Nineteen would be a hint, so here is simply a nanobody meeting a nuclease

Our starting design is a 113-residue nanobody, modelled against a PIN domain nuclease from Candidatus Paceibacterota. All structures and binding effects here are computed, and none has been measured.

Target: MKSYLLDTHAFLWWATNDDRMNVKTRRLLIDGQNVIYLSLCSAWEISLKQEKLKDFVVGISIKKLFSESQFKILPIELNHIAGLNKLPKIHKDPFDRLLASQAMSEELVLITNDKKLAEYPIETIIC

Starting nanobody: QVQLQESGGGLVQAGGSLRLSCAASGNSSAINSVGWYRQAPGKEREFVAAIISRIGADYADSVKGRFTISRDNAKNTVYLQMNSLKPEDTAVYYCASKLSRYWGQGTQVTVSS

The predicted pose of the binder on its target:
């Protein structure tokens, strides 16, 4: 049994049943033996995109989006924030950096569509 | 790839009803998640309602209890049933799919007093 962390795009692709997500990742997410986390970091990113981008996903409440997903919620802890200084200084989105730090701190496999995240000291699956 | 076409708009008296349609062509996943948005003259586009495949439906507070979103997979179409219409519902209504990657051209809804 492995535990996984969705990045924001992976979560949105799953929630909307987007055909860009590969079949292996879909099977992983529906397998009841896997523990899947969804970070509050992603809630923050989605909230900001709804305010800043004209062509954003939906106005659906963040609470409903997260509660109906049935993934385990991963809060942001001080050790996740402190862990940012242990990451290589790659020119990455601050949300992606915090997700990587959480994956490292909590020993989670990060599910992402960004192959450059594999350069961090974490295990990744490309979705 | 995906094309969206809204229909069903028009002129209606306050208190009346309209049913908007968002018909998709292209791949069958186009209506897995669809949002409705509206834009009145001089205002920013605002969220109205969405149906999201694995999450369900949600509505803006201003339309809750009056509008209902639904999906017909056989017709590859999403509907917005608008009841108890008010003059402030007057706007061009747009549908969007695939995380707002695709948009329709819009349909005008005008609600007179």
């Amino acid at each position: 049994m492995k535990s996984y962390l969705l990045d924001t795009h992976a979560f949105l692709w799953w929630a909307t049943n987007d055909d860009r997500m590969n079949v292996k990742t879909r099977r992983l997410l529906i397998d009841g033996q896997n523990v899947i986390y969804l970070s509050l970091c992603s809630a923050w990113e989605i909230s900001l995109k709804q305010e800043k981008l004209k062509d954003f996903v939906v106005g659906i409440s963040i609470k409903k989006l997260f509660s109906e997903s049935q993934f385990k919620i991963l809060p942001i802890e001080l050790n996740h924030i402190a862990g940012l200084n242990k990451l290589p200084k790659i020119h990455k989105d601050p949300f992606d950096r915090l997700l990587a730090s959480q994956a490292m701190s909590e020993e989670l496999v990060l599910i992402t569509n960004d192959k450059k995240l594999a350069e961090y000291p974490i295990e990744t699956i490309i979705c | 790839q995906v094309q969206l076409q809204e229909s069903g708009g028009g002129l209606v008296q306050a208190g009346g009803s309209l049913r908007l349609s968002c018909a998709a062509s292209g791949n069958s996943s186009a209506i897995n998640s669809v949002g409705w948005y509206r834009q009145a003259p001089g205002k920013e586009r605002e969220f109205v309602a969405a149906i999201i495949s694995r999450i369900g439906a949600d509505y803006a507070d201003s339309v809750k209890g009056r509008f209902t979103i639904s999906r017909d997979n056989a017709k590859n179409t999403v509907y917005l049933q608008m009841n108890s219409l008010k003059p402030e519902d007057t706007a061009v209504y747009y549908c969007a799919s695939k995380l707002s990657r695709y948009w329709g051209q819009g349909t005008q809804v005008t609600v007179s007093s």

Numbering runs sequentially along each chain rather than following an antibody scheme. The nanobody's CDR2 loop lies across the target's helical Trp14, Ala15 and Thr16, and reaches a second helix at Lys64, Leu65 and Glu68. CDR1 meets target Thr16 and Asn17. CDR3 and framework Phe47 sit along the largely hydrophobic target loop from Phe56 to Gly59, and CDR3 also approaches target Asp19 and Arg20. Each design is made from, and compared with, the best so far, called the parent.

1. What does Arg54→Ser do in CDR2? The arginine packs against target Trp14 and Ala15 and hydrogen-bonds to Asn17 and the backbones of Trp14 and Ala15. Prediction: the design scores far below the parent, with no reliable docking arrangement. Serine is probably too short to replace arginine's combination of packing and polar reach.

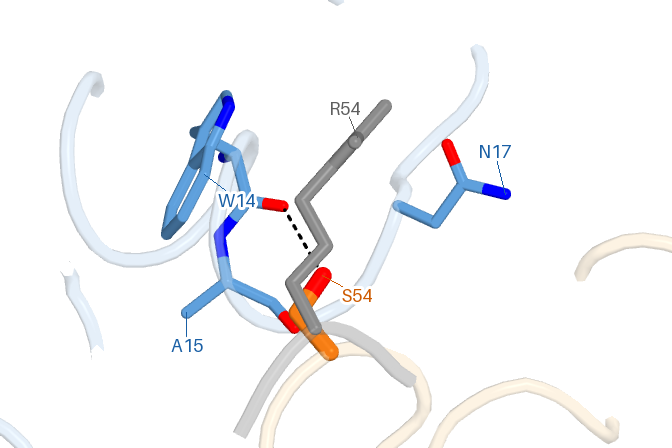
Arg54→Ser beside target Trp14, Ala15 and Asn17, with the old side chain gray, the new one orange and target residues blue. Here and below, any dashes link polar atoms that lie close in one sampled model; some don't hold up in repeat predictions, and the text doesn't count them.

2. How does the neighboring substitution Ile55→Arg fare? The isoleucine rests on target Ala15, Lys64, Leu65 and Glu68. Prediction: it is expected to reduce affinity sharply, and the model cannot place the binder with confidence. This patch likely prefers a compact hydrophobic group, even with charged residues around it.

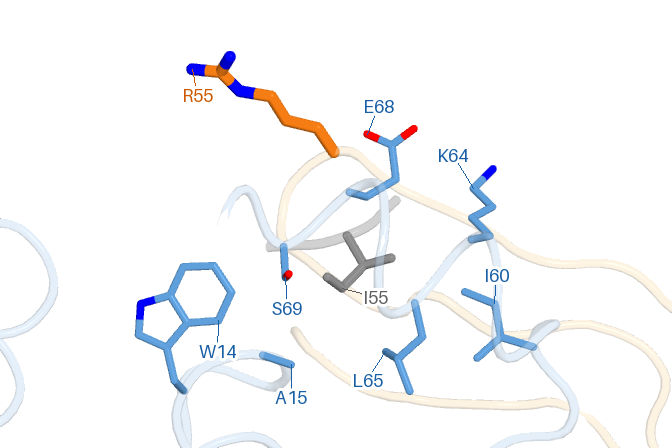
Ile55→Arg, overlaid on the parent's pose, near target Ala15, Lys64, Leu65 and Glu68.

3. What about Lys98→Ile in CDR3? The lysine forms a salt bridge with target Asp19. Prediction: this design outperforms the parent in silico and takes its place. Ile98 packs against target Thr16 and Val58, while binder Ile52 gains contact with Ala15 and Leu99 loses Val57. Burying nonpolar surface may be worth more here than an ion pair that competes with water.

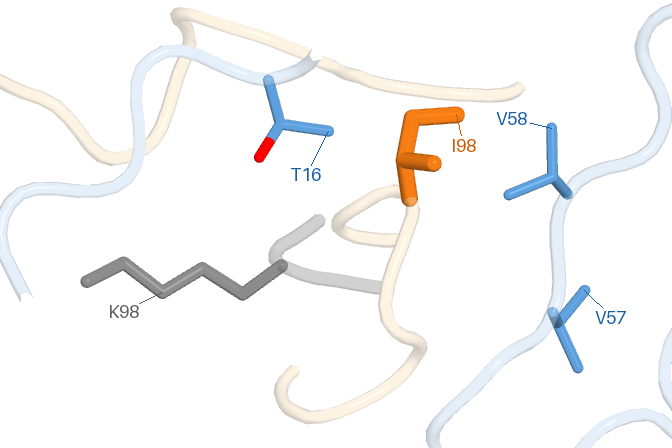
Lys98→Ile with target Thr16, Val57 and Val58, the old binder overlaid on the new pose.

4. Does Ser100→Met change anything? In the current parent, this CDR3 serine lies against target Val57. Prediction: the substitution is predicted to be harmless but no help, so the parent stays. Methionine only grazes target Arg20 and apparently finds no pocket to fill, although binder Leu99 picks up Phe56.

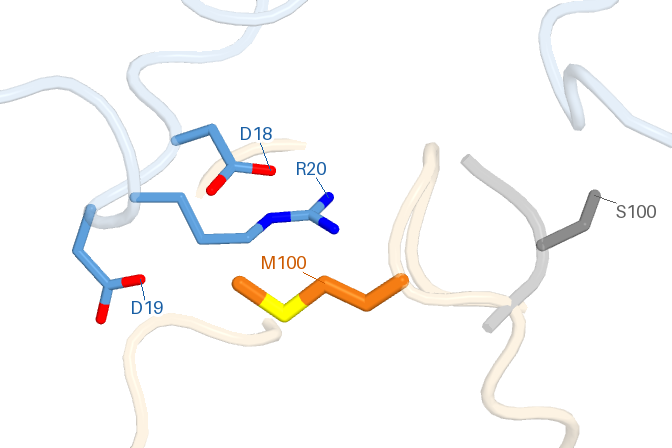
Ser100→Met near target Asp18, Asp19 and Arg20, the old binder overlaid on the new pose.

5. What happens when Ser33→Gly and Ile52→Val come together? Ser33, in CDR1, touches target Thr16 and hydrogen-bonds to its backbone, while Ile52, in CDR2, packs on Ala15, Thr16 and Ile60. Prediction: the pair scores above the parent, and both are carried forward. Val52 keeps the same partners, and Gly33 hardly contacts Thr16. Binder Asn32 takes over the bond to Thr16 and Ala50 reaches Ile60, though a few other contacts disappear. Smaller residues may let the surfaces settle together, but this design cannot separate the two effects.

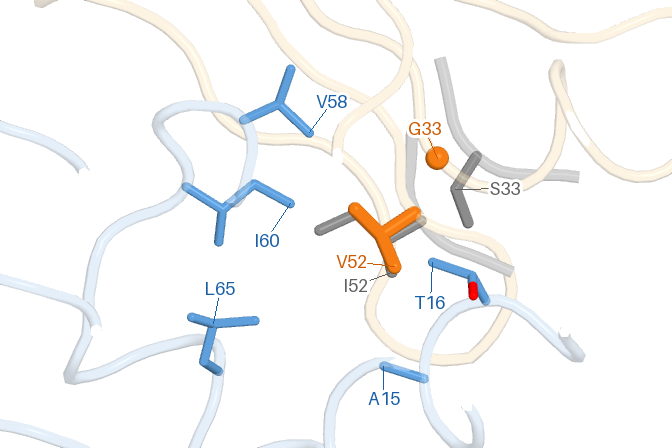
Ser33→Gly and Ile52→Val with target Ala15, Thr16, Val58 and Ile60.

6. What is the effect of Ile55→Gly? The isoleucine now touches target Ala15, Ile60, Lys64, Leu65 and Glu68. Prediction: the substitution is predicted to destabilize the complex severely, leaving no dependable pose. Together with the arginine result, this suggests that the patch needs filling, and with something nonpolar.

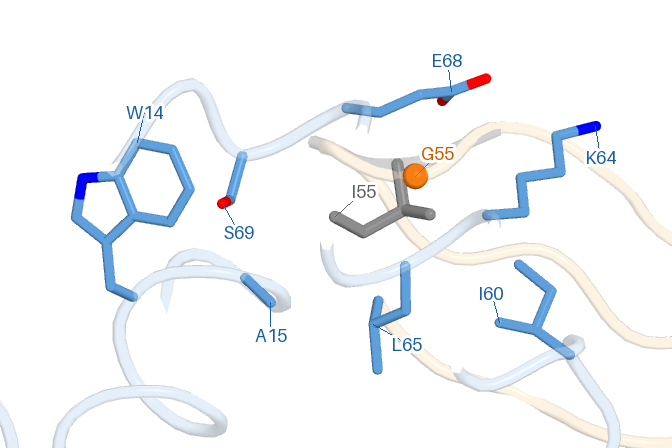
Ile55→Gly among target Ala15, Ile60, Lys64, Leu65 and Glu68.

7. What if Val52→Ile restores the original residue while Gly33 remains? The valine contacts target Ala15, Thr16 and Ile60. Prediction: the design scores level with the parent, so Val52 stays. Isoleucine keeps Ala15 and Ile60 but not Thr16, and binder Leu99 gains Trp13. Since either residue serves at position 52, Gly33 probably supplied the gain in design 5.

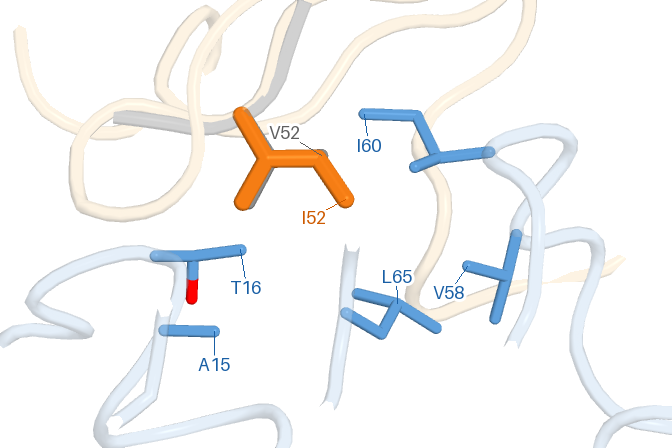
Val52→Ile facing target Ala15, Thr16 and Ile60.

8. How does Arg54→Thr compare? The arginine both packs against and hydrogen-bonds to target Trp14, Ala15 and Asn17. Prediction: threonine underperforms by a wide margin in silico. It still touches Trp14 and Ala15 and bonds to the Ala15 backbone, but the hydrogen bonds to Trp14 and Asn17 are gone, and binder Ala50 and Ile55 each lose a packing partner. As with serine, lack of reach is a likely cause.

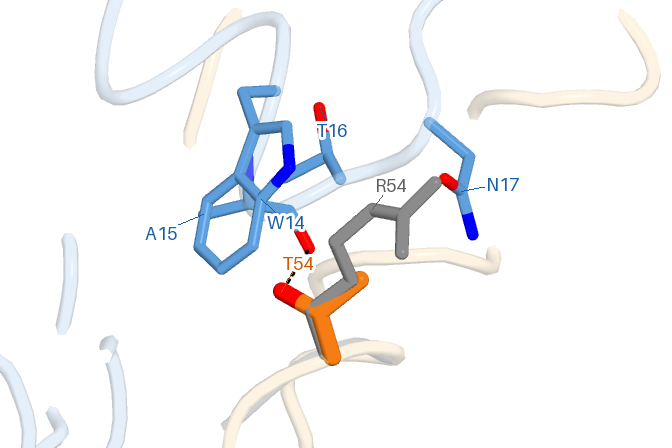
Arg54→Thr beside target Trp14, Ala15 and Asn17.

9. What comes of Ser53→Gly in CDR2? The serine hydrogen-bonds to target Asn17 and the backbone of Ala15. Prediction: the change is predicted to be very harmful. Glycine merely brushes Ala15 and Thr16, and binder Ala50 loses Ile60, although Asn32 gains a bond to the Asn17 backbone. Having no side chain here may leave a gap or make the loop too flexible.

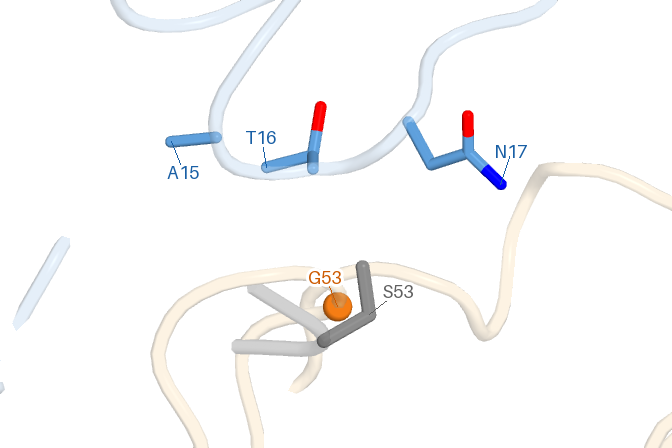
Ser53→Gly near target Ala15, Thr16 and Asn17.

10. What does Arg101→Asn do in CDR3? The arginine, near target Arg20 at the start, now packs against Asp55 and forms a salt bridge with it. Prediction: the substitution is expected to enhance affinity, and this design becomes the parent. Asn101 makes only glancing contact with target Leu53, Lys54 and Asp55, while binder Leu99 gains Trp13. The contacts do not readily explain the gain, though shedding a positive charge near target Lys54 and Arg20 might help.

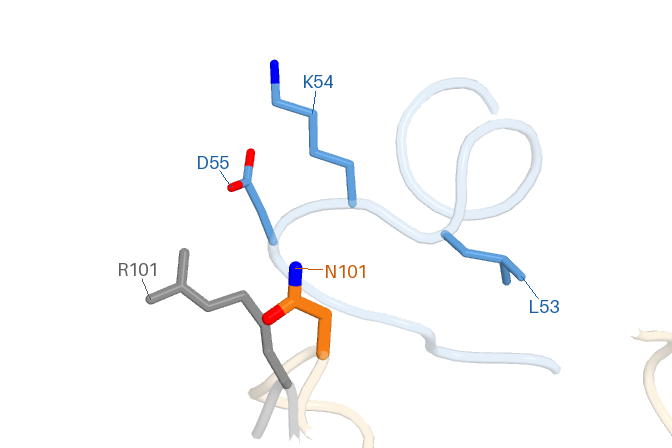
Arg101→Asn alongside target Leu53, Lys54 and Asp55.

11. How does the interface respond to Leu99→Phe? This CDR3 leucine sits against target Leu12 and Trp13. Prediction: the design scores below the parent. The ring touches target Leu12, Thr16, Phe56, Val58 and Leu65, and the residue's backbone bonds to Val57. However, binder Ile98 loses Thr16 and framework Tyr37 loses its hydrogen bond to Gln50. The larger side chain may win its contacts by displacing its neighbors.

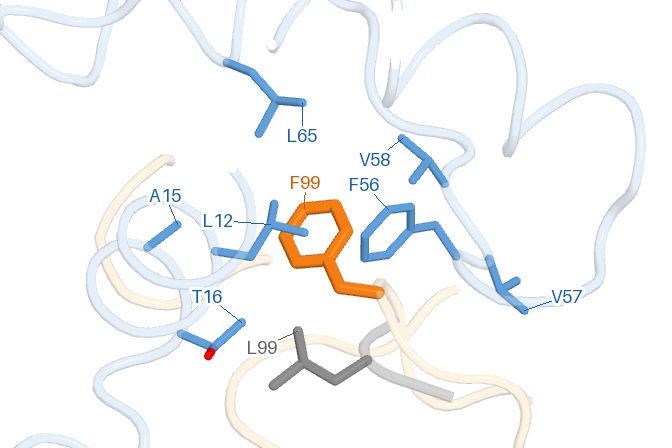
Leu99→Phe among target Leu12, Thr16, Phe56, Val58 and Leu65.

12. What about Ser29→Arg with Arg54→Ile? Ser29, in CDR1, skims target Asn17, Asp18 and Asp19, while Arg54 holds Trp14, Ala15 and Asn17. Prediction: a large drop in affinity is expected. Arg29 forms salt bridges with Asp18 and Asp19 but also approaches the like-charged Arg20. Ile54 keeps the packing and the backbone bond to Ala15, yet cannot hydrogen-bond to Trp14 or Asn17. That loss fits the earlier results at position 54, though either substitution could contribute.

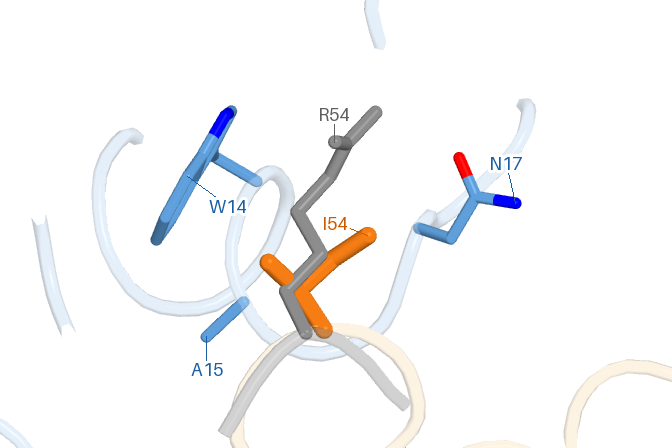
Arg54→Ile beside target Trp14, Ala15 and Asn17.

13. Does swapping isomers, Ile98→Leu, matter? The isoleucine packs on target Thr16, Val57 and Val58, and its backbone hydrogen-bonds to that of Val57. Prediction: leucine underperforms the parent in silico. It keeps Thr16 and Val58 but loses Val57 altogether, and the bond from binder Tyr37 to Gln50 also goes. Isoleucine branches close to the backbone, which may favor the extended shape needed to pair with this target loop.

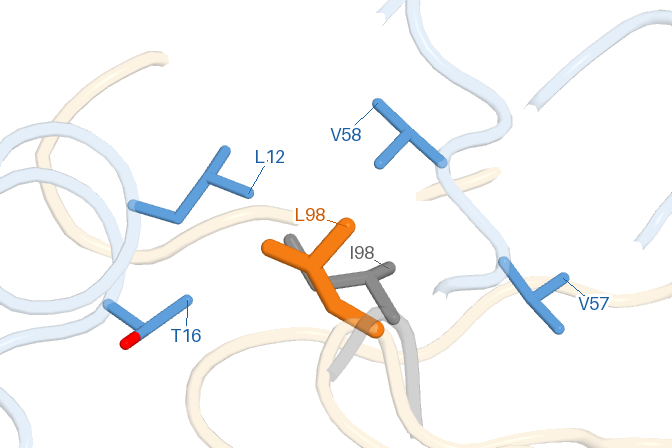
Ile98→Leu against target Thr16, Val57 and Val58.

14. How do Arg54→Asp and Leu99→Trp fare together? Arg54 engages target Trp14, Ala15 and Asn17, and Leu99 touches Leu12 and Trp13. Prediction: the pair is predicted to destabilize the complex greatly, and no trustworthy pose emerges. Aspartate lacks arginine's length and hydrogen-bond donors, and tryptophan is bulkier still than phenylalanine. Both are plausible causes, and their effects cannot be separated.

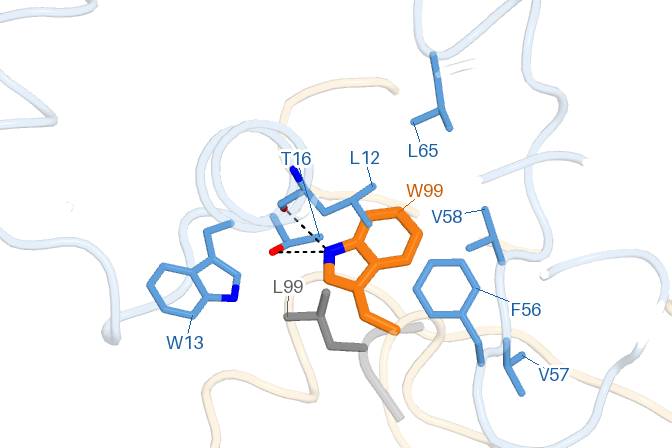
Leu99→Trp near target Leu12, Trp13, Thr16 and Phe56.

15. What follows from Asp58→Glu plus Ile98→Asp? Asp58, in CDR2, packs on target Ile60 and Lys64 and hydrogen-bonds to Ser61, while Ile98 lies along Thr16, Val57 and Val58. Prediction: this design scores below the parent. Glu58 preserves the aspartate's contacts. Asp98 touches Phe56 and Val58 but gives up Thr16 and Val57, and binder Leu99 comes off Leu12 and Trp13. A charge on this hydrophobic surface is the likelier problem, though neither change is tested alone.

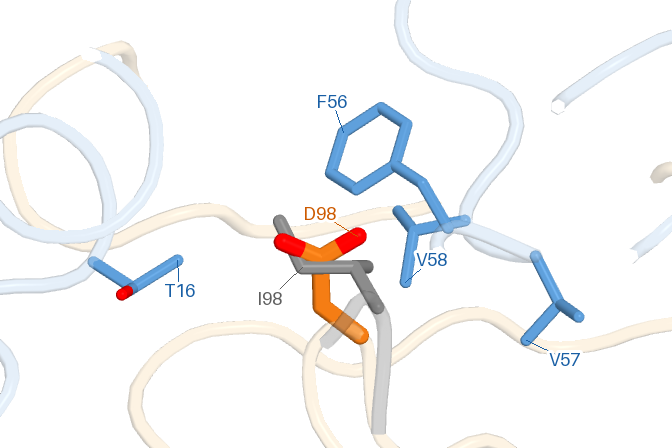
Ile98→Asp with target Thr16, Phe56, Val57 and Val58.

16. What does Gly33→His do in CDR1? The glycine has only faint contact with target Thr16. Prediction: the design falls far below the parent in silico. Histidine packs on Thr16, but binder Tyr37 loses Gln50 and Leu53, and Ala50 loses Ile60. The ring may act as a wedge, consistent with glycine's apparent advantage over serine.

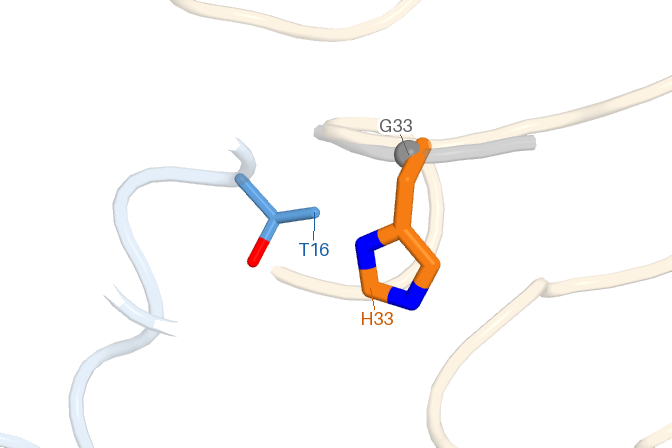
Gly33→His next to target Thr16.

17. How about Leu99→Asn? The leucine's partners are target Leu12 and Trp13. Prediction: the substitution is predicted to be strongly harmful. Asparagine leaves both, instead touching Thr16 and hydrogen-bonding to Thr16 and Asp18. It is close to leucine in size, so polar bonds appear to be a poor trade for hydrophobic packing here.

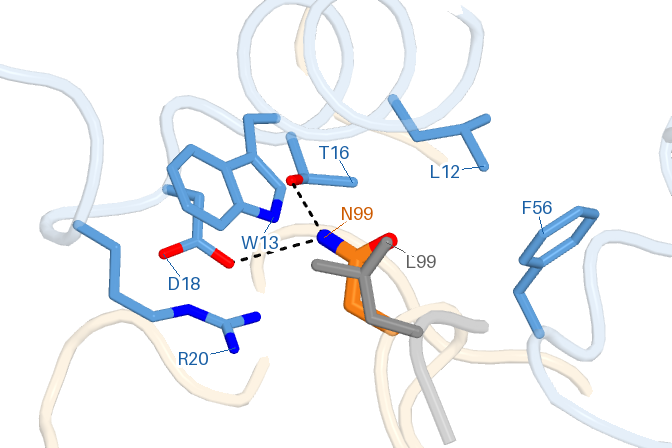
Leu99→Asn near target Leu12, Trp13, Thr16 and Asp18.

18. What is the effect of Ser100→Asn? In this parent, the serine only skirts target Asp55, Phe56 and Val57. Prediction: affinity is expected to stay about the same, and serine is retained. Asn100 hydrogen-bonds to target Arg20, but a bond that is probably exposed to water may add little. As with methionine, the position seems tolerant.

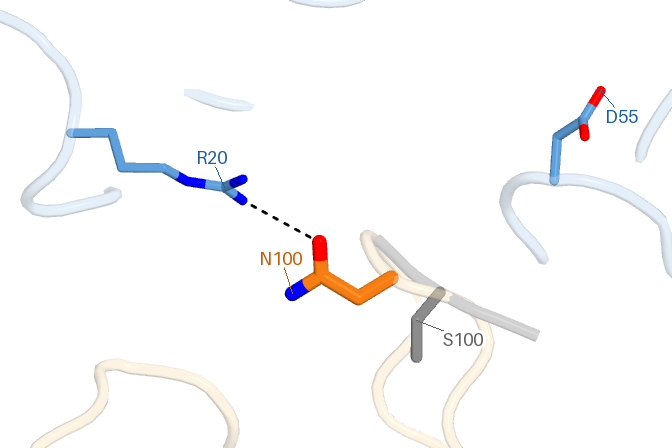
Ser100→Asn near target Arg20 and Asp55.

19. What happens with Val34→Met and Ser53→Val? Val34, in CDR1, has no consistent contact with the target, and Ser53 hydrogen-bonds to the backbone of target Ala15. Prediction: the pair is predicted to stabilize the complex, and both are kept. Val53 trades the hydrogen bond for packing on Thr16, while Met34 stays out of the interface. Binder Ala50 gains Gly59 and Leu99 loses Trp13. Position 53 may need some bulk more than a hydroxyl, which would also fit the glycine result, but Met34 could be helping indirectly.

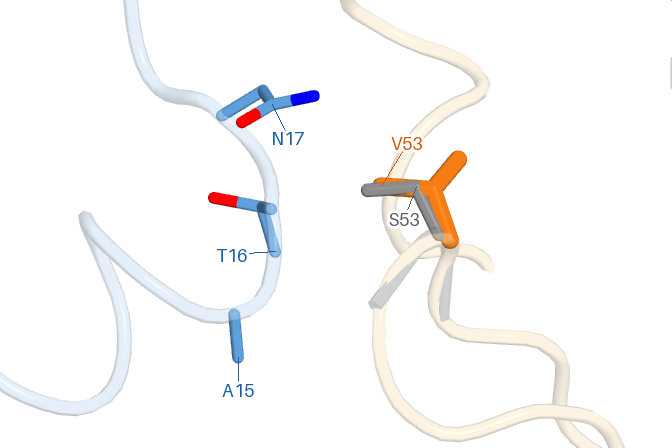
Ser53→Val beside target Ala15, Thr16 and Asn17.

Design 19 is the best overall. It scores far above the start, with a confidently predicted interface, and carries Ser33→Gly, Val34→Met, Ile52→Val, Ser53→Val, Lys98→Ile and Arg101→Asn.

Final nanobody: QVQLQESGGGLVQAGGSLRLSCAASGNSSAINGMGWYRQAPGKEREFVAAIVVRIGADYADSVKGRFTISRDNAKNTVYLQMNSLKPEDTAVYYCASILSNYWGQGTQVTVSS

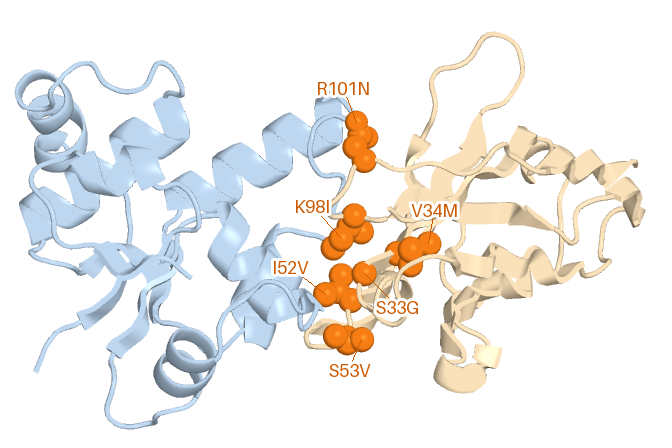
The whole final complex, with the target pale blue, the binder pale orange and side chains that differ from the start as orange spheres.

So what does this target want from a binder? The predictions favor a CDR2 anchored by Arg54, which has the length and donors to engage target Trp14, Ala15 and Asn17, and by hydrophobic Ile55 against target Lys64, Leu65 and Glu68. Valine or isoleucine suits binder position 52, and valine works at 53, at least alongside Met34. Binder Asp58 supplies hydrogen bonds to target Ser61.

In CDR3, the predictions favor shape-matched hydrophobic residues: Ile98 along target Thr16, Val57 and Val58, and Leu99 against Leu12 and Thr16. Binder position 100 is forgiving, and neutral asparagine is preferred to arginine at 101. Glycine at 33 appears to leave room for a close fit, while framework Tyr37, Arg45, Phe47 and Trp103 extend the modelled interface over target Gln50, Leu53, Val57 and Gly59.

The predictions argue against replacing Arg54, putting glycine at 53 or 55, placing a charge at 55 or 98, adding bulk at 33, and using an aromatic or polar residue at 99. On this surface, an extra salt bridge or hydrogen bond is not in itself a sign of a better design.